Client: Which surface of the target does this minibinder cover?

Consultant: The target is an acylphosphatase from Pseudomonadota. The binder's two helices cover a loop carrying an exposed phenylalanine, the charged helix after it, a neighbouring loop and the final strand. All the structures and binding effects we discuss are computed, with none measured in a laboratory.

Client: Here is the target sequence: MVTRCFKITLGKVQGVFFRDSTKRKAADFDVLGSAINLANGSVEVIAQGSESGVNELLKWLQVGPEMAVVERVDEVAISDDLEFNDFTIG

And the 68-residue starting binder: MNFEEYLKYFKKEFREFIEDHIKEYKESKDKIRAIRIFRHDLRVNLEDFKTQVEYLKKEAEKEELENQ

Predicted structure:
Amino acid sequence: MVTRCFKITLGKVQGVFFRDSTKRKAADFDVLGSAINLANGSVEVIAQGSESGVNELLKWLQVGPEMAVVERVDEVAISDDLEFNDFTIG
Amino acid sequence: MNFEEYLKYFKKEFREFIEDHIKEYKESKDKIRAIRIFRHDLRVNLEDFKTQVEYLKKEAEKEELENQ
Repeated sequence: MVTRCFKITLGKVQGVFFRDSTKRKAADFDVLGSAINLANGSVEVIAQGSESGVNELLKWLQVGPEMAVVERVDEVAISDDLEFNDFTIG
Repeated sequence: MNFEEYLKYFKKEFREFIEDHIKEYKESKDKIRAIRIFRHDLRVNLEDFKTQVEYLKKEAEKEELENQ
């Protein structure tokens, strides 16, 4: 069980259902957490699950849904006492 | 991508979104919570839809001016 945090920098086009698509993919890999739009236009993804499930989600995040242009995925520090019981979007 | 292509994409994504929440509702032990999550996620998805539609409208206006 690992918890990792990613910051996704999208291209010019937003509104491509990135957060909803991430939630759907997270369910496929049994990953809990969140996908949240940040004020600066990036998306924060917190992923909690098996190492393999989180790695699969990370691999997908490099591409995103069909209409997304993913420019960069950075891993950032996260508090180690977070616990999730679902995957939320916001 | 043009507006027609985006609407086809939205249609596909929204159908999957609805089907996922139908399943979650049927399986949920807390039906009221399932409805609240759907309402929240619907708002998030509609925000995305409105954002892209506005972007595409602005791009079309920009192209029209450049071609004058």

How would binding shift if the binder took on p.Asp48Leu/p.Gln52Leu?

Consultant: It is predicted to weaken greatly. Asp48, on the binder's second helix, forms a salt bridge with target Arg19 and a hydrogen bond to the backbone of target Phe17. Leucine rests against target Val16 and Phe17 but can make neither bond. That may explain the loss, although binder position 52 also gives up a faint contact with the loop. The start remains the running best.

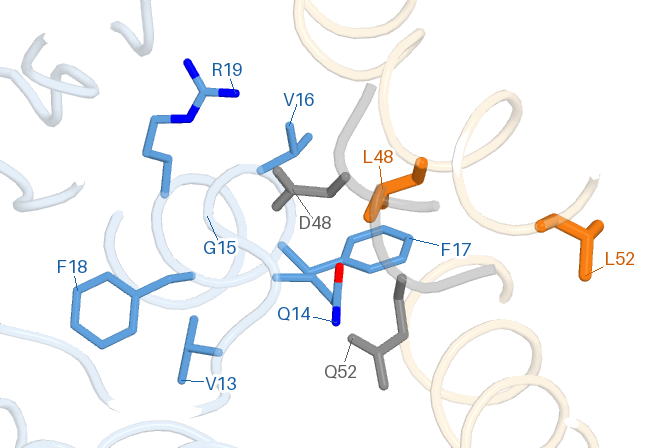
The p.Asp48Leu/p.Gln52Leu swaps beside target Val13 through Arg19, with old side chains gray, new ones orange and target residues blue. These views use one predicted model apiece and draw its polar contacts as dashes; only those that persist from model to model count as bonds in the text.

Client: Does p.Glu16Leu/p.Glu61Leu bind less or more avidly than the running best?

Consultant: More avidly, by prediction, so both swaps carry forward. On the binder's first helix, Leu16 replaces a salt bridge to target Arg24 with packing, plausibly along arginine's hydrocarbon stem. Binder Phe17 also gains contact with target Asp20. Binder position 61 has no steady contact either way, but this round doesn't separate the swaps.

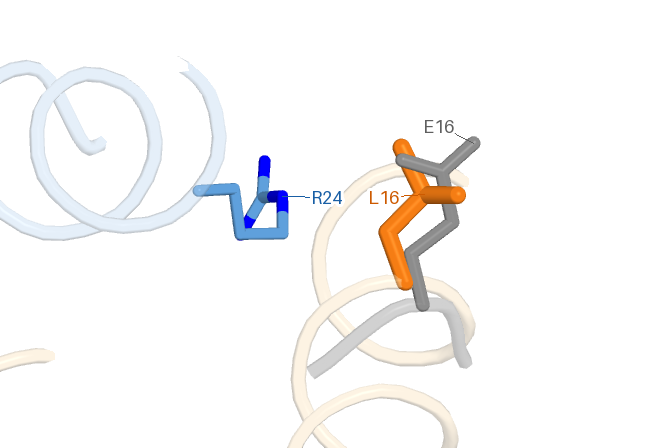
The p.Glu16Leu swap beside target Arg24.

Client: Would ordering p.Asp20Ser/p.Asn45Ile/p.Tyr55Phe give me a better binder?

Consultant: No, an equivalent one is expected, and the running best stays. Binder Ile45 still touches target Phe17 and Asp20 but loses asparagine's hydrogen bond to the latter. Binder Ser20 keeps contact with target Arg24, and binder position 55 stays off the interface. Gains and losses may cancel.

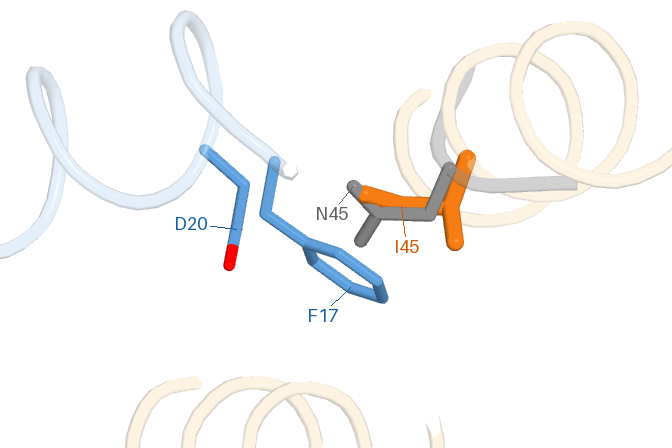
The p.Asn45Ile swap beside target Phe17 and Asp20.

Client: Can you tell me whether p.Arg33His/p.Thr51Gln improves or worsens binding?

Consultant: Neither; it is modelled as neutral and isn't kept. Binder position 33 loses its salt bridge to target Asp86, while binder Gln51 adds a hydrogen bond to target Gln14. Either these offset each other or neither matters much.

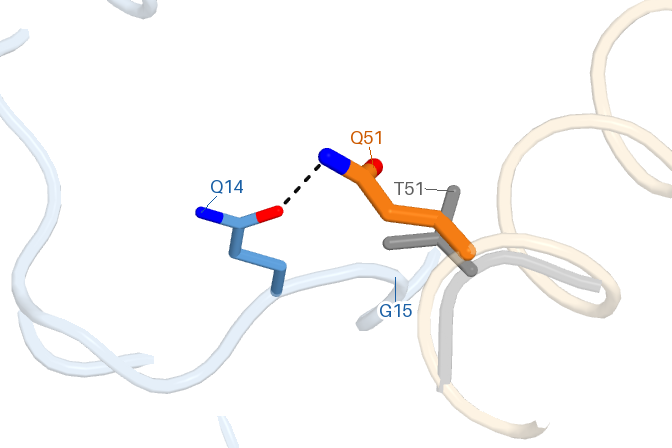
The p.Thr51Gln swap beside target Gln14 and Gly15.

Client: How would binding shift with p.Tyr9Gln/p.Asp48Pro?

Consultant: It is expected to weaken, so both are dropped. Binder Tyr9 hydrogen-bonds to the backbone of target Val16 and lies against target Val16, Phe17, Glu66 and Met67; glutamine retains only the methionine contact. Binder Pro48 loses aspartate's bonds to target Phe17 and Arg19, and may strain its helix. Either swap could be responsible.

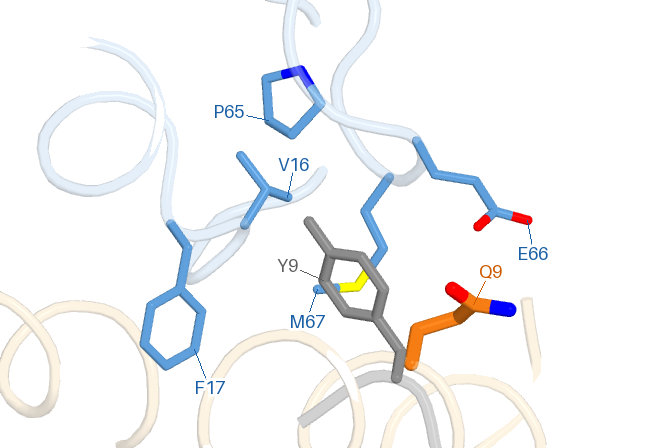
The p.Tyr9Gln swap beside target Val16, Phe17, Glu66 and Met67.

Client: Is p.Arg33Ile/p.Tyr55Phe less or more avid than the running best?

Consultant: Equally avid in the predictions, so nothing changes. Binder Ile33 gives up the salt bridge to target Asp86, and binder Phe55 makes no lasting contact. With no new bond to compensate this time, that bridge looks dispensable.

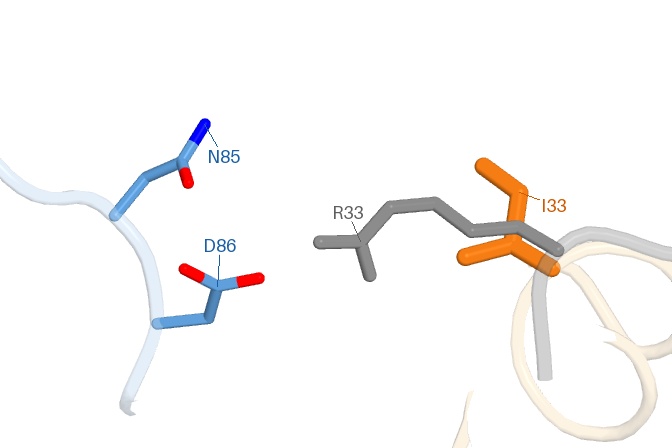
The p.Arg33Ile swap beside target Asn85 and Asp86.

Client: Would p.Leu16Glu/p.Val44Ala/p.Tyr55Asn give me a better binder?

Consultant: No, a far worse one is predicted, and it is set aside. Binder Glu16 regains its bridge to target Arg24, reversing a swap from an earlier gain. Binder Ala44 trades packing against target Arg19 for a backbone hydrogen bond, and binder Asn55 only grazes target Gln14. Binder Tyr6 and Phe49 both lose target Phe17. The added polar bonds seem a poor substitute for nonpolar bulk.

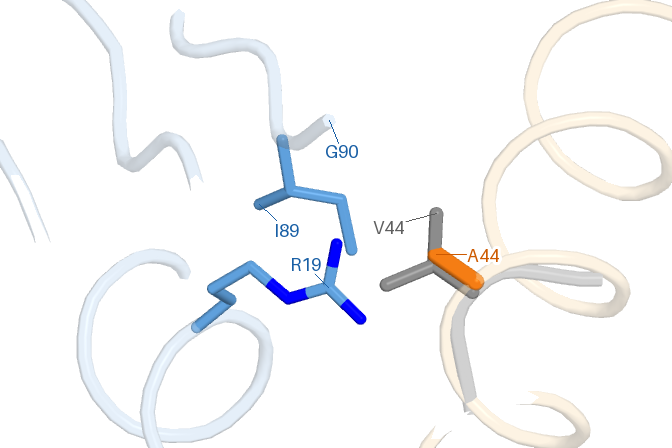
The p.Val44Ala swap beside target Arg19, Ile89 and Gly90.

Client: Does p.Asn45Glu/p.Tyr55Phe improve or worsen binding?

Consultant: It worsens predicted binding sharply, and the running best stands. Binder Glu45 keeps contact with target Phe17 but loses the hydrogen bond to target Asp20, whose negative charge probably repels it. Since binder Phe55 again makes no steady contact and appears in two neutral rounds, glutamate is the likelier cause.

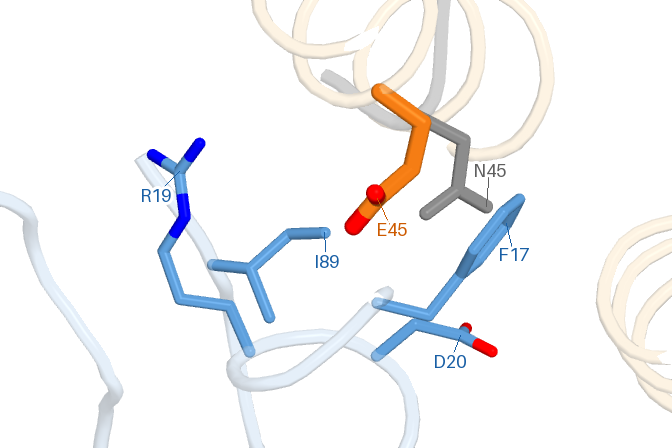
The p.Asn45Glu swap beside target Phe17, Arg19, Asp20 and Ile89.

Client: How would binding respond to p.Tyr9Glu/p.Asp48Asn?

Consultant: It is computed to weaken greatly, so neither stays. Binder Glu9 loses the backbone bond to target Val16 and brings a like charge near target Glu66. Binder Asn48, though similar in size to aspartate, only brushes the target, without the salt bridge or backbone bond. Charge may matter at both positions.

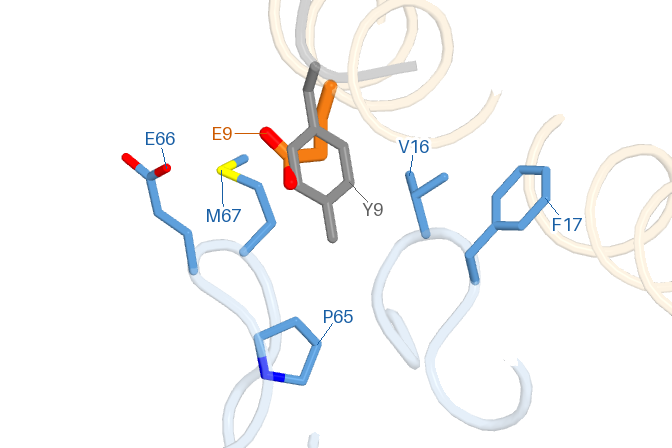
The p.Tyr9Glu swap beside target Val16, Phe17, Glu66 and Met67.

Client: Does p.Asn45Ile/p.Gln52Gly/p.Tyr55Phe bind less or more avidly?

Consultant: More avidly, as modelled, and it becomes the running best. Binder Ile45 lies against target Phe17 and lets go of target Asp20. Binder position 55, previously out of contact, now settles its ring against target Lys12, Val13 and Gln14. Binder Ile45 and Phe55 also appear together in a neutral round, so removing the side chain at binder position 52 may give the ring room to reach the loop.

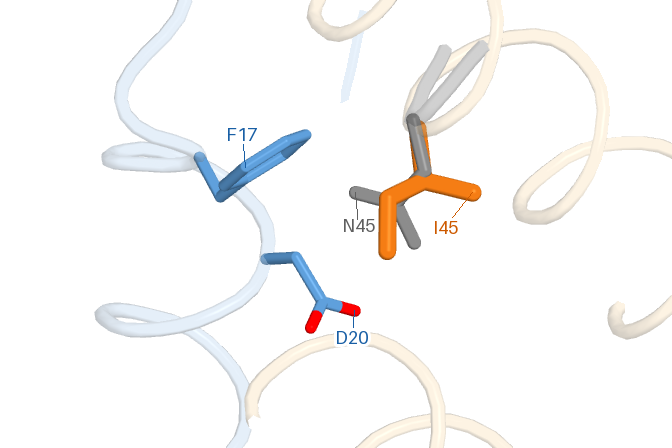
The p.Asn45Ile swap with target Phe17 and Asp20.

Client: Would ordering p.Glu13Pro/p.Glu47Trp give me a better binder than I have now?

Consultant: No, a far worse one is expected, and it isn't kept. Binder Glu13 touches target Phe17 and bonds to target Ser21 and Arg24, while binder Glu47 has no steady partner. The variant cannot be placed reliably, so its contacts are unknown. Proline may disrupt the first helix.

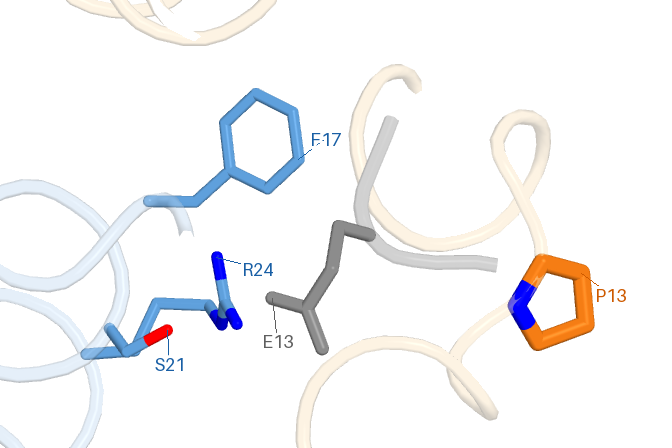
The p.Glu13Pro swap, laid onto the earlier design's pose, beside target Phe17, Ser21 and Arg24.

Client: Does p.Phe10Arg/p.Leu16Ser/p.Val44Ile improve or worsen binding?

Consultant: It worsens computed binding greatly, so all three are dropped. Binder Arg10 still touches target Phe17 and adds a backbone bond to target Gly15. Binder Ser16 still meets target Arg24, and binder Ile44 reaches target Gly90 as well as Ile89. However, binder Tyr6 and Tyr9 lose target Phe17, suggesting that the aromatic cluster around it is disturbed.

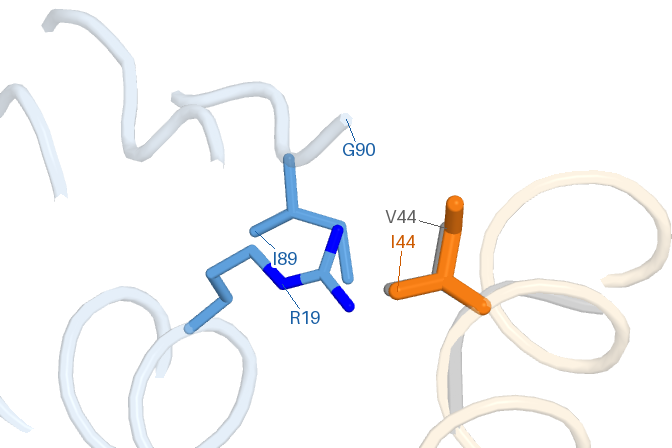
The p.Val44Ile swap beside target Arg19, Ile89 and Gly90.

Client: How would binding shift if the binder took on p.Lys12Arg/p.Asp41Val?

Consultant: It is predicted to weaken, leaving the running best in place. Binder Arg12 preserves lysine's salt bridge to target Glu66. Binder Val41 touches target Lys23 and Ile89 but cannot pair with that lysine's charge as aspartate does, which is the likelier cost.

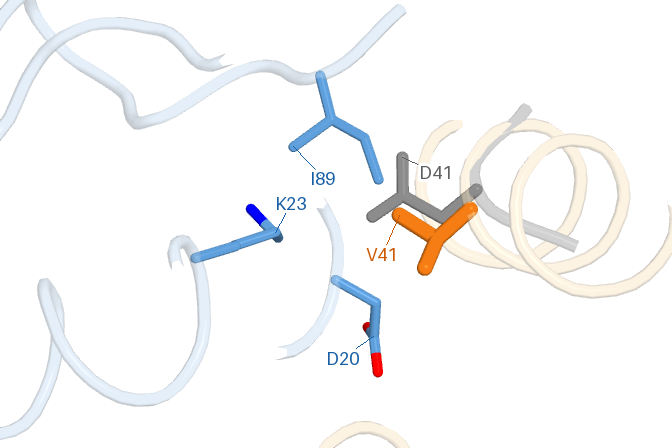
The p.Asp41Val swap beside target Asp20, Lys23 and Ile89.

Client: Is p.Glu13Tyr/p.Leu16Gln/p.Asp48Leu less or more avid?

Consultant: Far less avid by prediction, and it is discarded. The swaps remove the binder's acidic partners for target Arg24 and Arg19, along with the leucine against target Arg24. No trustworthy bound arrangement emerges, so I can't describe new contacts or apportion the loss.

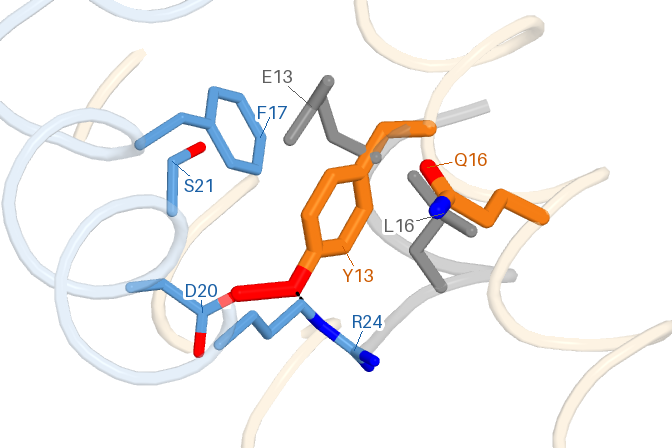
The p.Glu13Tyr/p.Leu16Gln swaps beside target Phe17, Asp20, Ser21 and Arg24.

Client: Would p.Met1Trp/p.Glu13Ala give me a better binder?

Consultant: No, it is modelled as equivalent and isn't adopted. Binder Trp1 touches target Glu66 as well as Met67. Binder Ala13 keeps target Phe17 but loses the bonds to target Ser21 and Arg24. It also sheds a like charge near target Asp20, while the binder's own Asp20 picks up a bridge to target Arg24, perhaps compensating.

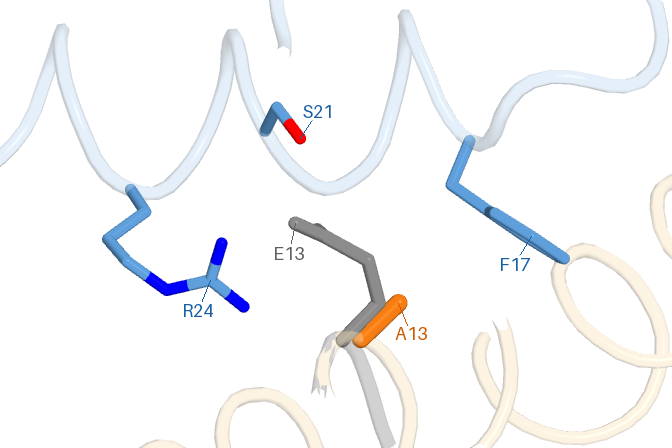
The p.Glu13Ala swap beside target Phe17, Ser21 and Arg24.

Client: Can you tell me whether p.Tyr9Leu/p.Thr51Ile/p.Phe55Trp improves or worsens binding?

Consultant: It worsens predicted binding, so none stays. Binder Leu9 retains target Phe17 and Met67 but has no hydroxyl to bond with the backbone of target Val16. Binder Ile51 adds contact with target Gln14, whereas binder Trp55 keeps only target Lys12. The larger ring may fit this loop less well.

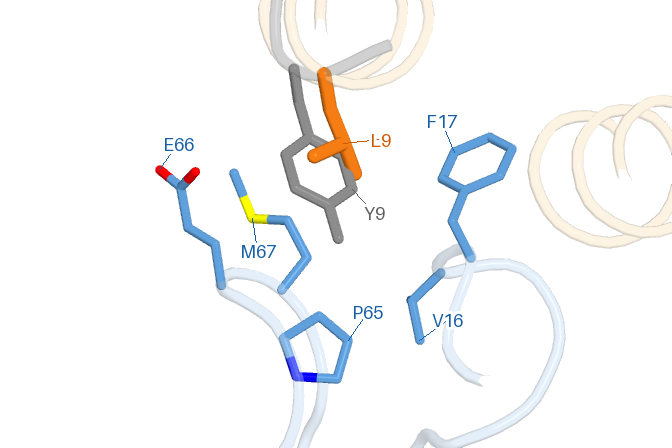
The p.Tyr9Leu swap beside target Val16, Phe17, Glu66 and Met67.

Client: How would binding shift with p.Asp20Ser/p.Leu61Glu?

Consultant: It is expected to strengthen, making this the running best. Binder Ser20 touches target Arg24 as aspartate does, and binder position 61 returns to glutamate, still off the interface. The contacts don't explain the gain. Less negative charge near target Asp20 might help, though the same serine also appears in a neutral round.

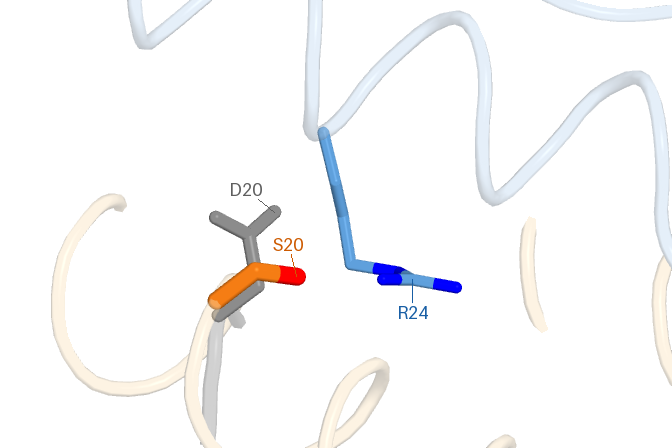
The p.Asp20Ser swap beside target Arg24.

Client: Does p.Tyr9Ile/p.Leu16Gln/p.Phe17Asn bind less or more avidly than the running best?

Consultant: Far less avidly in the predictions, so it is rejected. Binder Gln16 and Asn17 add hydrogen bonds to target Arg24 and Asp20 respectively, where the old side chains simply pack. But binder Ile9 loses target Val16, and binder Lys12 loses its bridge to target Glu66. Surface hydrogen bonds compete with water and may not repay those losses.

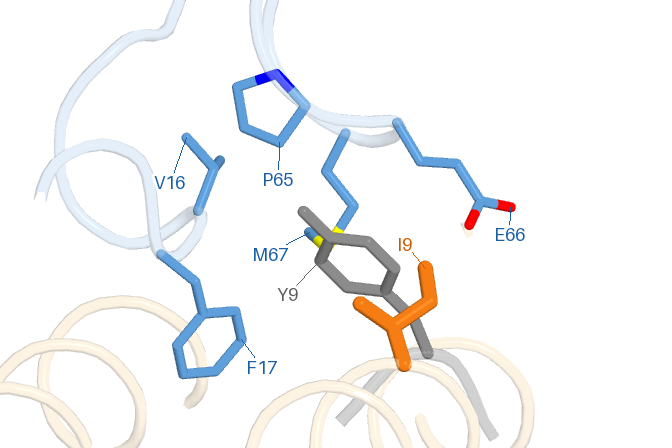
The p.Tyr9Ile swap beside target Val16, Phe17, Glu66 and Met67.

Client: Which design is best overall?

Consultant: The one carrying p.Glu16Leu/p.Asp20Ser/p.Asn45Ile/p.Gln52Gly/p.Tyr55Phe, predicted to bind far better than the start: MNFEEYLKYFKKEFRLFIESHIKEYKESKDKIRAIRIFRHDLRVILEDFKTGVEFLKKEAEKEELENQ

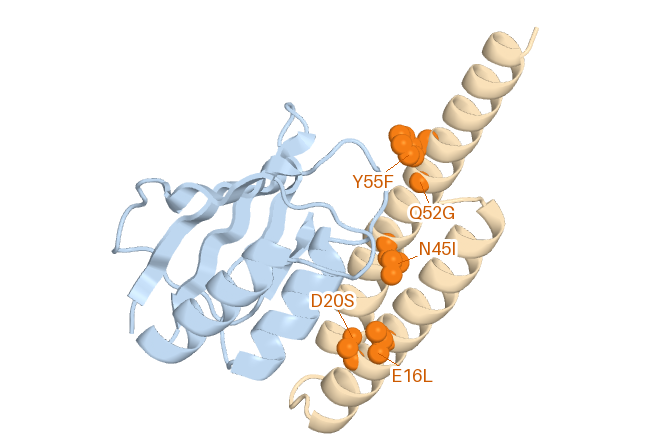
The whole final complex, with the target pale blue, the binder pale orange and side chains that differ from the start as orange spheres.

Client: So what does this target want from a binder?

Consultant: The predictions favor a nonpolar enclosure for target Phe17, built from binder Tyr6, Tyr9, Phe10, Ile45 and Phe49, with both tyrosines also bonding to the target loop's backbone. They favor aspartates at binder positions 48 and 41, facing target Arg19 and Lys23. Every variant replacing binder Tyr9 or Asp48 fares worse, though always alongside other swaps.

Around that core, they favor binder Leu16 and Ser20 against target Arg24, binder Val44 against target Ile89, and binder Gly52 together with Phe55, whose ring covers target Lys12 through Gln14. The salt bridges from binder Arg33 and Glu13 look negotiable.

They argue against acids at binder positions 9 and 45, near target Glu66 and Asp20, against prolines within the helices, and against trading nonpolar packing for extra surface hydrogen bonds.